# Reading a nanobody interface on a FeoA protein

The surface this nanobody covers is built around beta strands, with loops and parts of helices at its margins, and it mixes nonpolar side chains, exposed backbone and charged groups. It belongs to the target, a FeoA family protein from Nitrobacteraceae. All structures and binding effects described here are predicted by computer, and none is measured at the bench.

Target sequence: MTQIPHHNGHSHHQPILLGNARRGYRGVVQAIDPQRGTSSLQPVELESRLIELGFVEGAKVEVLHEGIIGRDPIAVRVDNITIAVRRREAMAVVLM

Starting nanobody: EVQLVESGGGLVQAGGSLRLSCVASGITISDHSLAWYRQPPGNERDWVATILDGDTIYADSVKGRFTVSRDNAKNTLYLQMNSLEPEDTATYYCWDLKRKIWGQGTLVTVSS

Residues are numbered sequentially along each chain, without an antibody numbering scheme. In the starting model, the binder's CDR2 loop lies over target P73, A84 and R86, its CDR3 reaches target L53 and I83, and its framework meets target R23, H65 and T82. Each variant makes one substitution in the template, meaning the best binder design so far.

## 1. D to E at position 53

With D to E at position 53, the variant underperforms the template in silico. Binder D53, in CDR2, forms a salt bridge with target R86. Glutamate keeps the charge and adds a methylene group, but this variant cannot be placed reliably on the target, so contacts do not explain the loss.

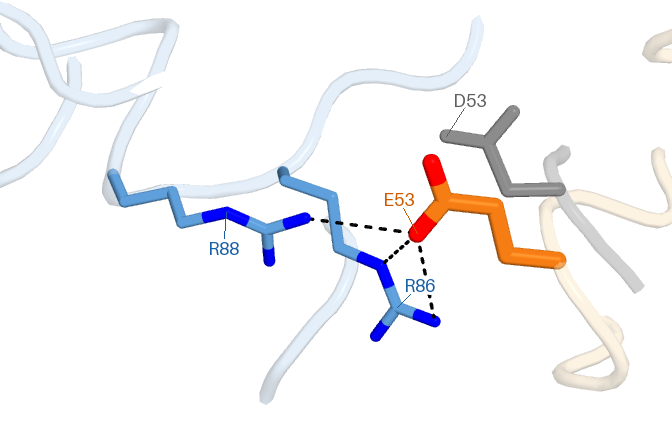
D to E at position 53, with the old side chain in gray, the new one in orange, and target R86 and R88 in blue. In every panel, a dashed line is a polar contact in that particular model; the text counts only contacts that most of the models share.

## 2. D to Y at position 53

D to Y at position 53 also underperforms in silico. Tyrosine puts a bulky, neutral ring where a carboxylate pairs with target R86. Losing that pairing is a plausible cost, though no dependable model of the new complex emerges.

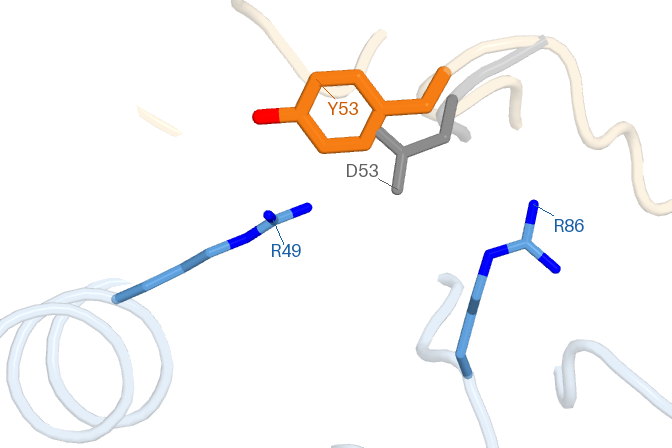
D to Y at position 53, overlaid on the template's pose beside target R49 and R86.

## 3. D to N at position 53

The template outperforms the variant with D to N at position 53 in silico. Asparagine has nearly the shape of aspartate but cannot form a salt bridge with target R86. That suggests charge matters here, although the variant's placement is uncertain.

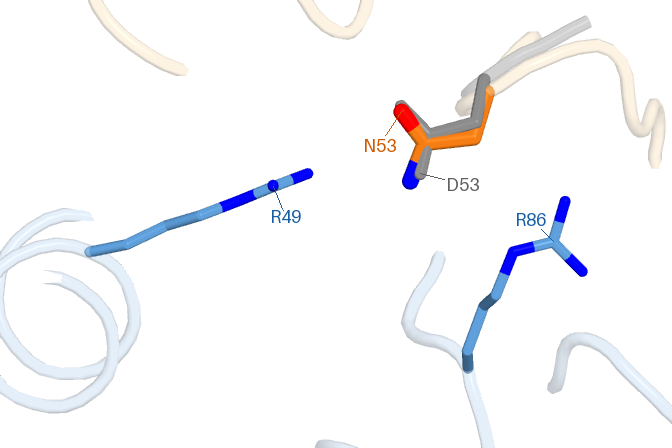
D to N at position 53, overlaid on the template's pose near target R49 and R86.

## 4. L to P at position 52

Changing L to P at position 52 gives a variant that underperforms in silico. Binder L52, in CDR2, rests against target P73, A84, V85 and R86, and makes a backbone hydrogen bond to R86. Proline has less reach and constrains the backbone, which could disturb this arrangement, but the new contacts remain unresolved.

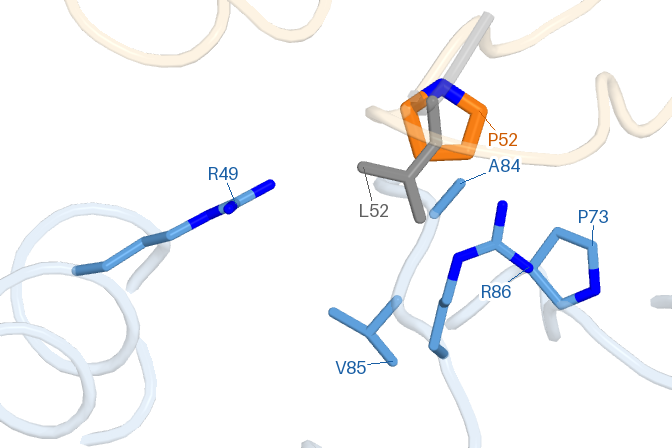
L to P at position 52, overlaid on the template's pose with target P73, A84, V85 and R86.

## 5. L to D at position 52

In silico, L to D at position 52 underperforms the template. Although target R86 is nearby, leucine's other partners, P73, A84 and V85, are nonpolar. Burying a carboxylate among them is probably costly, an inference made without a trustworthy structure of the variant.

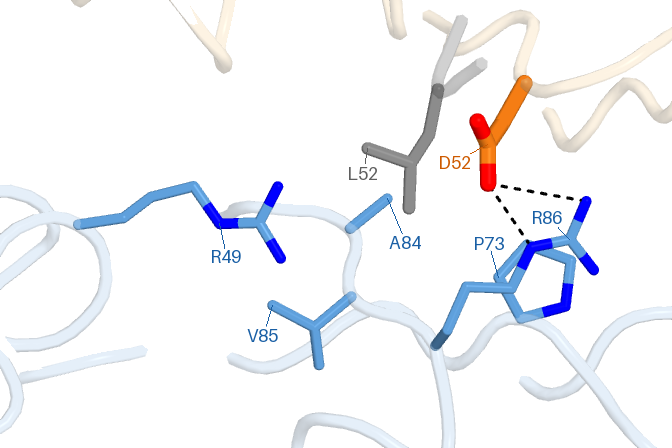
L to D at position 52, with target R49, P73, A84, V85 and R86.

## 6. I to Y at position 57

The variant carrying I to Y at position 57 underperforms in silico, so the starting design remains the template. Binder I57, in CDR2, nestles against target H65, E66, G67, P73, I74 and A75. Tyrosine may be too large for this patch, though its binding geometry is not established.

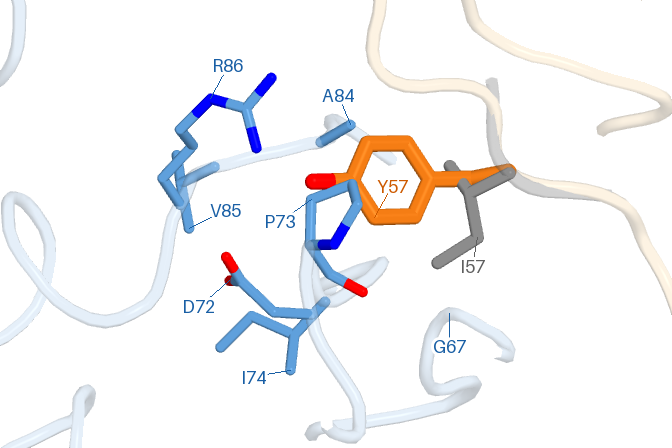
I to Y at position 57, overlaid on the template's pose near target G67, P73, I74 and A84.

## 7. L to Q at position 97

L to Q at position 97 outperforms the template by a wide margin in silico and is carried forward. In CDR3, binder L97 touches target L53 and I83. Glutamine preserves both contacts, reaches target A84 and forms a hydrogen bond to its backbone. Its methylene groups can lie against nonpolar surface while its amide satisfies a backbone group, which probably accounts for the gain.

Elsewhere, binder W95 gains contact with target I83, and binder D55 with target P73. There are possible costs too: binder D60 loses its hydrogen bond to target H65, and binder K98 comes near the similarly positive target R49.

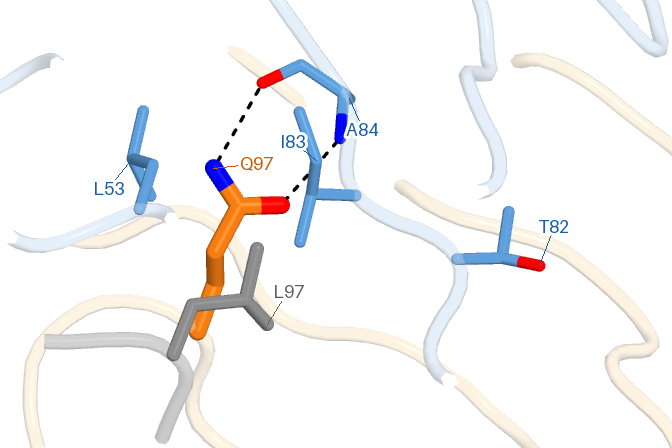
L to Q at position 97, with target L53, T82, I83 and A84.

## 8. Y to S at position 58

Y to S at position 58 performs about level with the template in silico and is not kept. Binder Y58, in CDR2, has a backbone hydrogen bond to target H65, whereas serine only grazes that residue. Neither the ring nor this bond appears to contribute much.

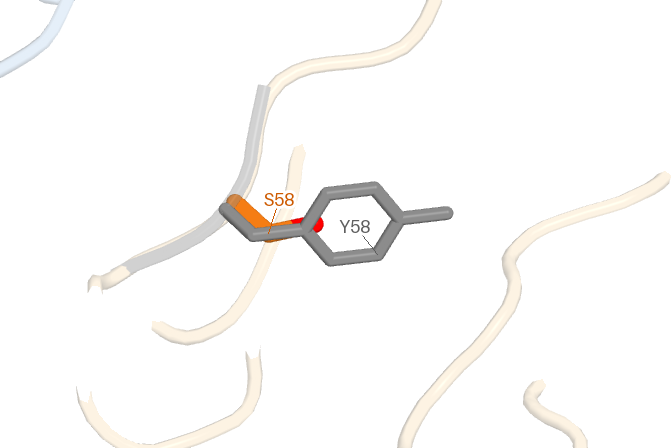
Y to S at position 58, with no target residue near enough to draw.

## 9. D to E at position 53

Made in the Q97 template, D to E at position 53 outperforms in silico and is retained. Both side chains form a salt bridge with target R86, so the local contacts do not explain the gain. Binder K98 no longer sits near target R49, which may relieve repulsion.

The same substitution underperforms in variant 1, where the only other difference is leucine at position 97. A substitution's predicted effect can thus depend on a residue in another loop.

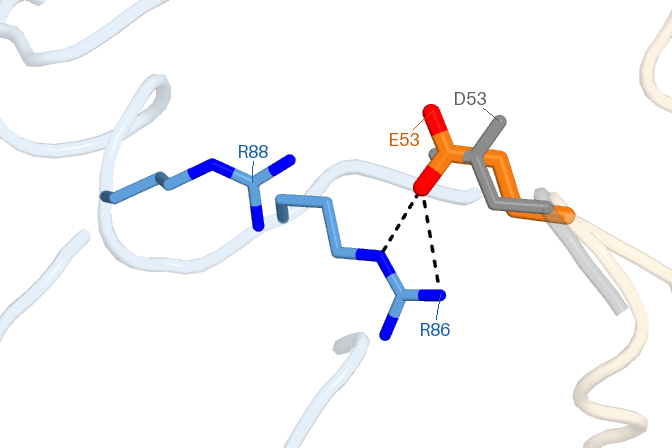
D to E at position 53, with target R86 and R88.

## 10. W to H at position 95

W to H at position 95 underperforms heavily in silico. Binder W95, in CDR3, covers target I81 and I83, while the smaller, more polar histidine merely brushes I81. These hydrophobic side chains seem to need the broad face of tryptophan.

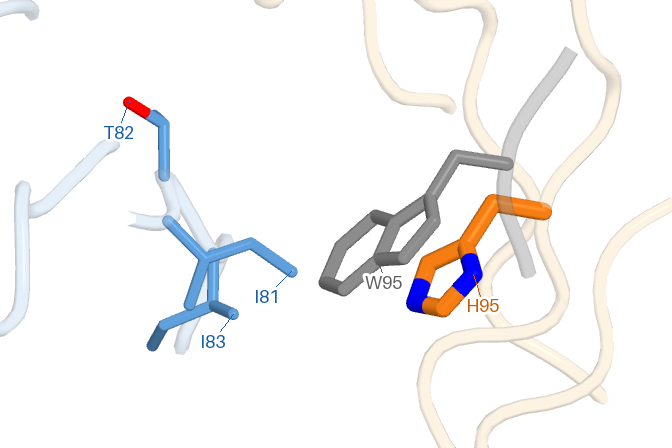
W to H at position 95, with target I81, T82 and I83.

## 11. I to P at position 57

With I to P at position 57, the variant greatly underperforms in silico. Isoleucine contacts target H65, P73, I74 and A75, and the proline variant has no convincing docked arrangement. Proline may both leave this patch unfilled and distort the binder's backbone.

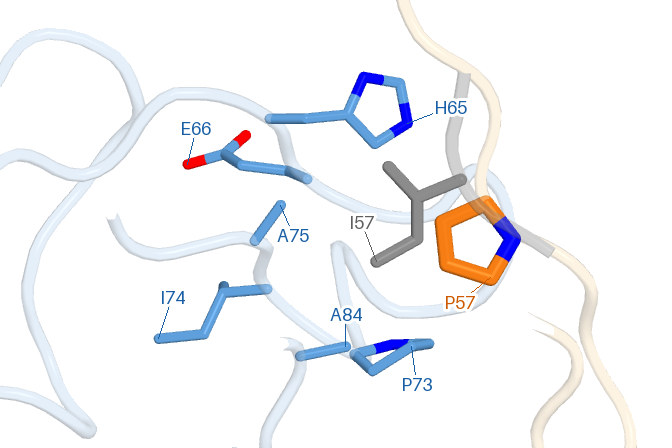
I to P at position 57, with target H65, P73, I74 and A75.

## 12. L to I at position 52

The variant with L to I at position 52 outperforms in silico and becomes the template. Isoleucine keeps leucine's contacts with target P73, A84 and V85 but leaves R86. Binder D55 shifts its packing from target P73 to R86, binder E53 adds a salt bridge to target R88, and binder I57 reaches target E66. Branching closer to the backbone may give these neighbours room to settle, making the benefit largely indirect.

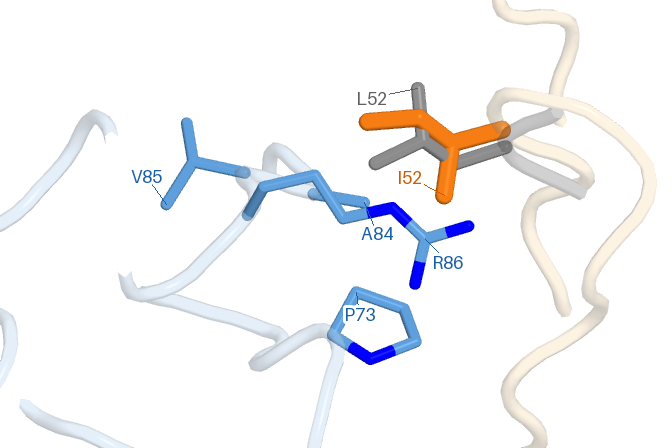
L to I at position 52, with target P73, A84, V85 and R86.

## 13. I to F at position 57

In silico, I to F at position 57 underperforms by a large margin. The ring occupies much the same patch, gaining target G67 and losing I74, while binder D55 regains target P73. However, binder Y37, W47 and T50 lose contact with target I81, A75 and A84, respectively. The extra bulk plausibly props the binder away from the strands.

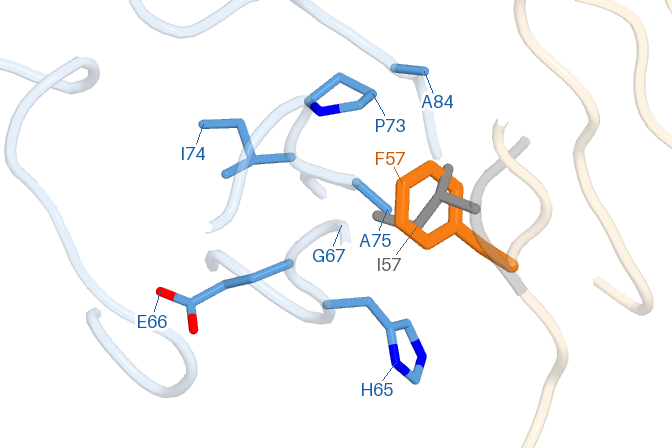
I to F at position 57, with target H65, E66, G67, P73, I74 and A75.

## 14. T to W at position 50

The template far outperforms the variant with T to W at position 50 in silico. Binder T50, in CDR2, sits against target A84. Tryptophan instead meets target H65, E66, G67, P73, I74 and A75, largely the patch binder I57 occupies in the template, and the nanobody docks differently. The original arrangement probably has no room for so large a residue.

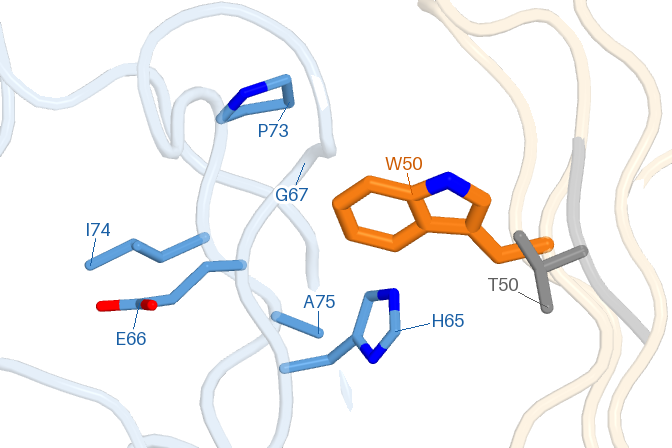
T to W at position 50, with the earlier binder overlaid on the new pose near target H65, P73, I74 and A75.

## 15. W to E at position 95

W to E at position 95 underperforms sharply in silico. Tryptophan's contacts with target I81 and I83 disappear, and glutamate finds no lasting partner. Binder Q97 also loses its packing against target L53 and I83, although binder I52 gains target R86. Together with the histidine variant, this supports a need for a large hydrophobic residue here.

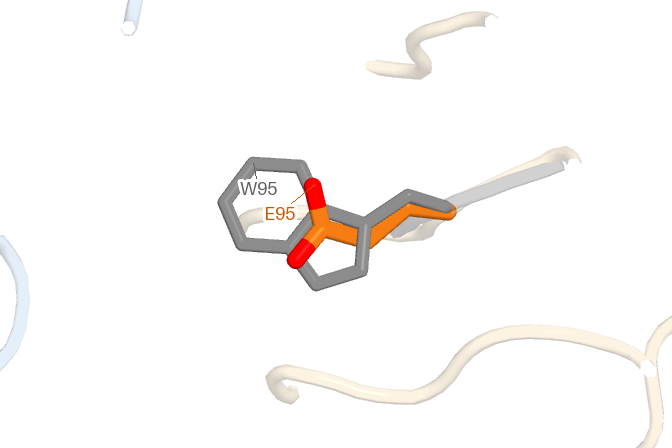
W to E at position 95, with the earlier binder overlaid on the new pose and no target residue near enough to draw.

## 16. D to S at position 55

Substituting D to S at position 55 makes the variant underperform in silico. Binder D55, in CDR2, lies against target R86 and forms a salt bridge with it. Serine offers R86 a neutral hydrogen bond and touches target P73, while binder Y37 and W102 lose target I81. Both the missing charge and those framework losses may contribute.

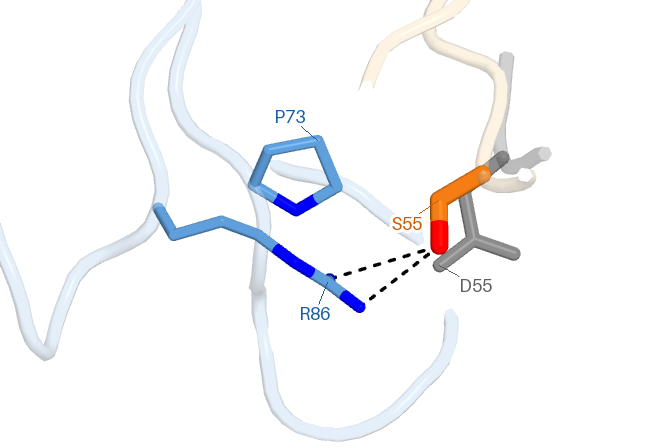
D to S at position 55, with target P73 and R86.

## 17. I to M at position 52

I to M at position 52 underperforms the template in silico. Methionine retains target P73, A84 and V85 and adds contact and a backbone hydrogen bond with R86, while binder I57 loses target E66. Methionine resembles leucine in reaching R86, which may be better left to the binder's acidic residues.

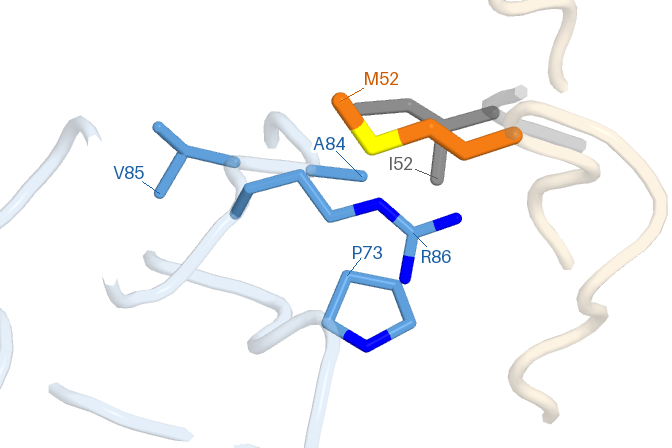
I to M at position 52, with target P73, A84, V85 and R86.

## 18. Q to Y at position 97

The variant with Q to Y at position 97 strongly underperforms in silico. Glutamine fits against target L53 and I83 while bonding to the backbone of A84. A rigid ring probably cannot do both, but the variant's position is too uncertain to confirm this.

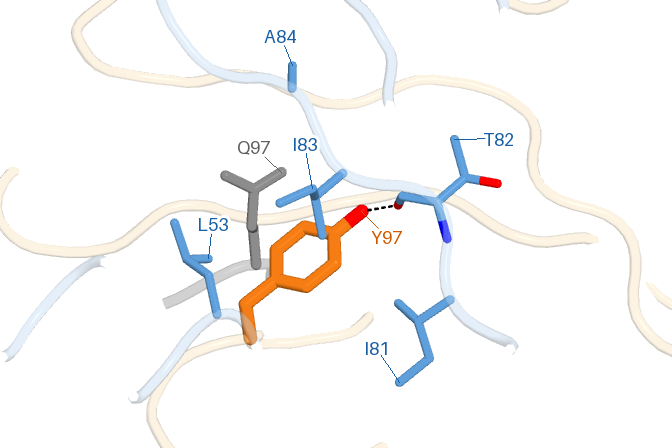
Q to Y at position 97, with target L53, I81, I83 and A84.

## 19. I to E at position 57

In silico, I to E at position 57 underperforms severely. Isoleucine contacts target H65, E66, P73, I74 and A75, whereas glutamate yields no reliable complex. Its charge may be poorly tolerated on a largely nonpolar patch beside the acidic E66.

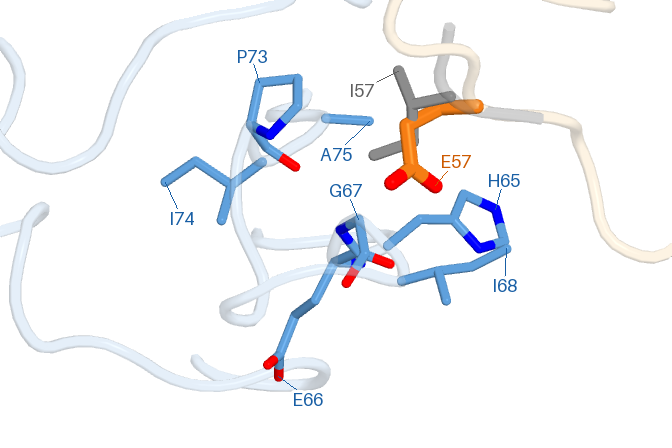
I to E at position 57, with target H65, E66, P73, I74 and A75.

## The resulting design

The best design is variant 12, which combines L to Q at position 97, D to E at position 53 and L to I at position 52. It far outperforms the starting nanobody in silico, and its interface is predicted with confidence.

Final sequence: EVQLVESGGGLVQAGGSLRLSCVASGITISDHSLAWYRQPPGNERDWVATIIEGDTIYADSVKGRFTVSRDNAKNTLYLQMNSLEPEDTATYYCWDQKRKIWGQGTLVTVSS

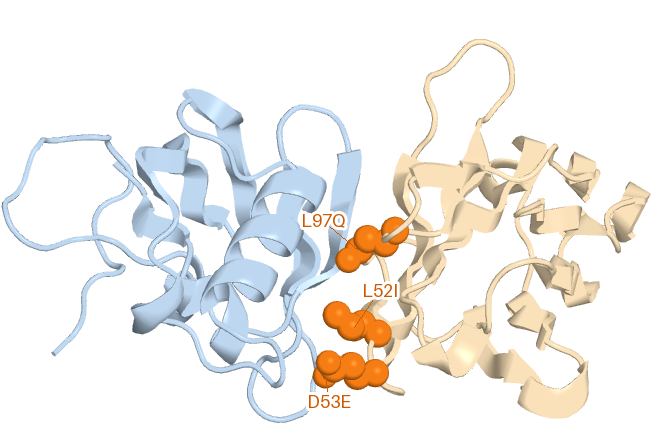
The whole final complex, with the target in pale blue, the binder in pale orange and the substituted side chains as orange spheres.

## What this target wants from a binder

In CDR3, the predictions favor tryptophan at binder position 95 over target I81 and I83, and glutamine at 97, which combines nonpolar contact with a hydrogen bond to the backbone of target A84. In CDR2, they favor compact, branched hydrophobic residues, with isoleucine at both 52 and 57, and acidic residues facing the arginines: binder E53 pairs with target R86 and R88, and binder D55 with R86. The preference for glutamate at 53 appears only with Q97 present.

Framework residues Y37, W47, D60 and W102, along with K100 in CDR3, also contribute to the modelled interface but are untested, while binder position 58 tolerates serine.

The predictions disfavor aromatic bulk at binder positions 50, 57 and 97, proline or negative charge at 52 and 57, smaller polar residues at 95, and loss of the charge at 53 or 55.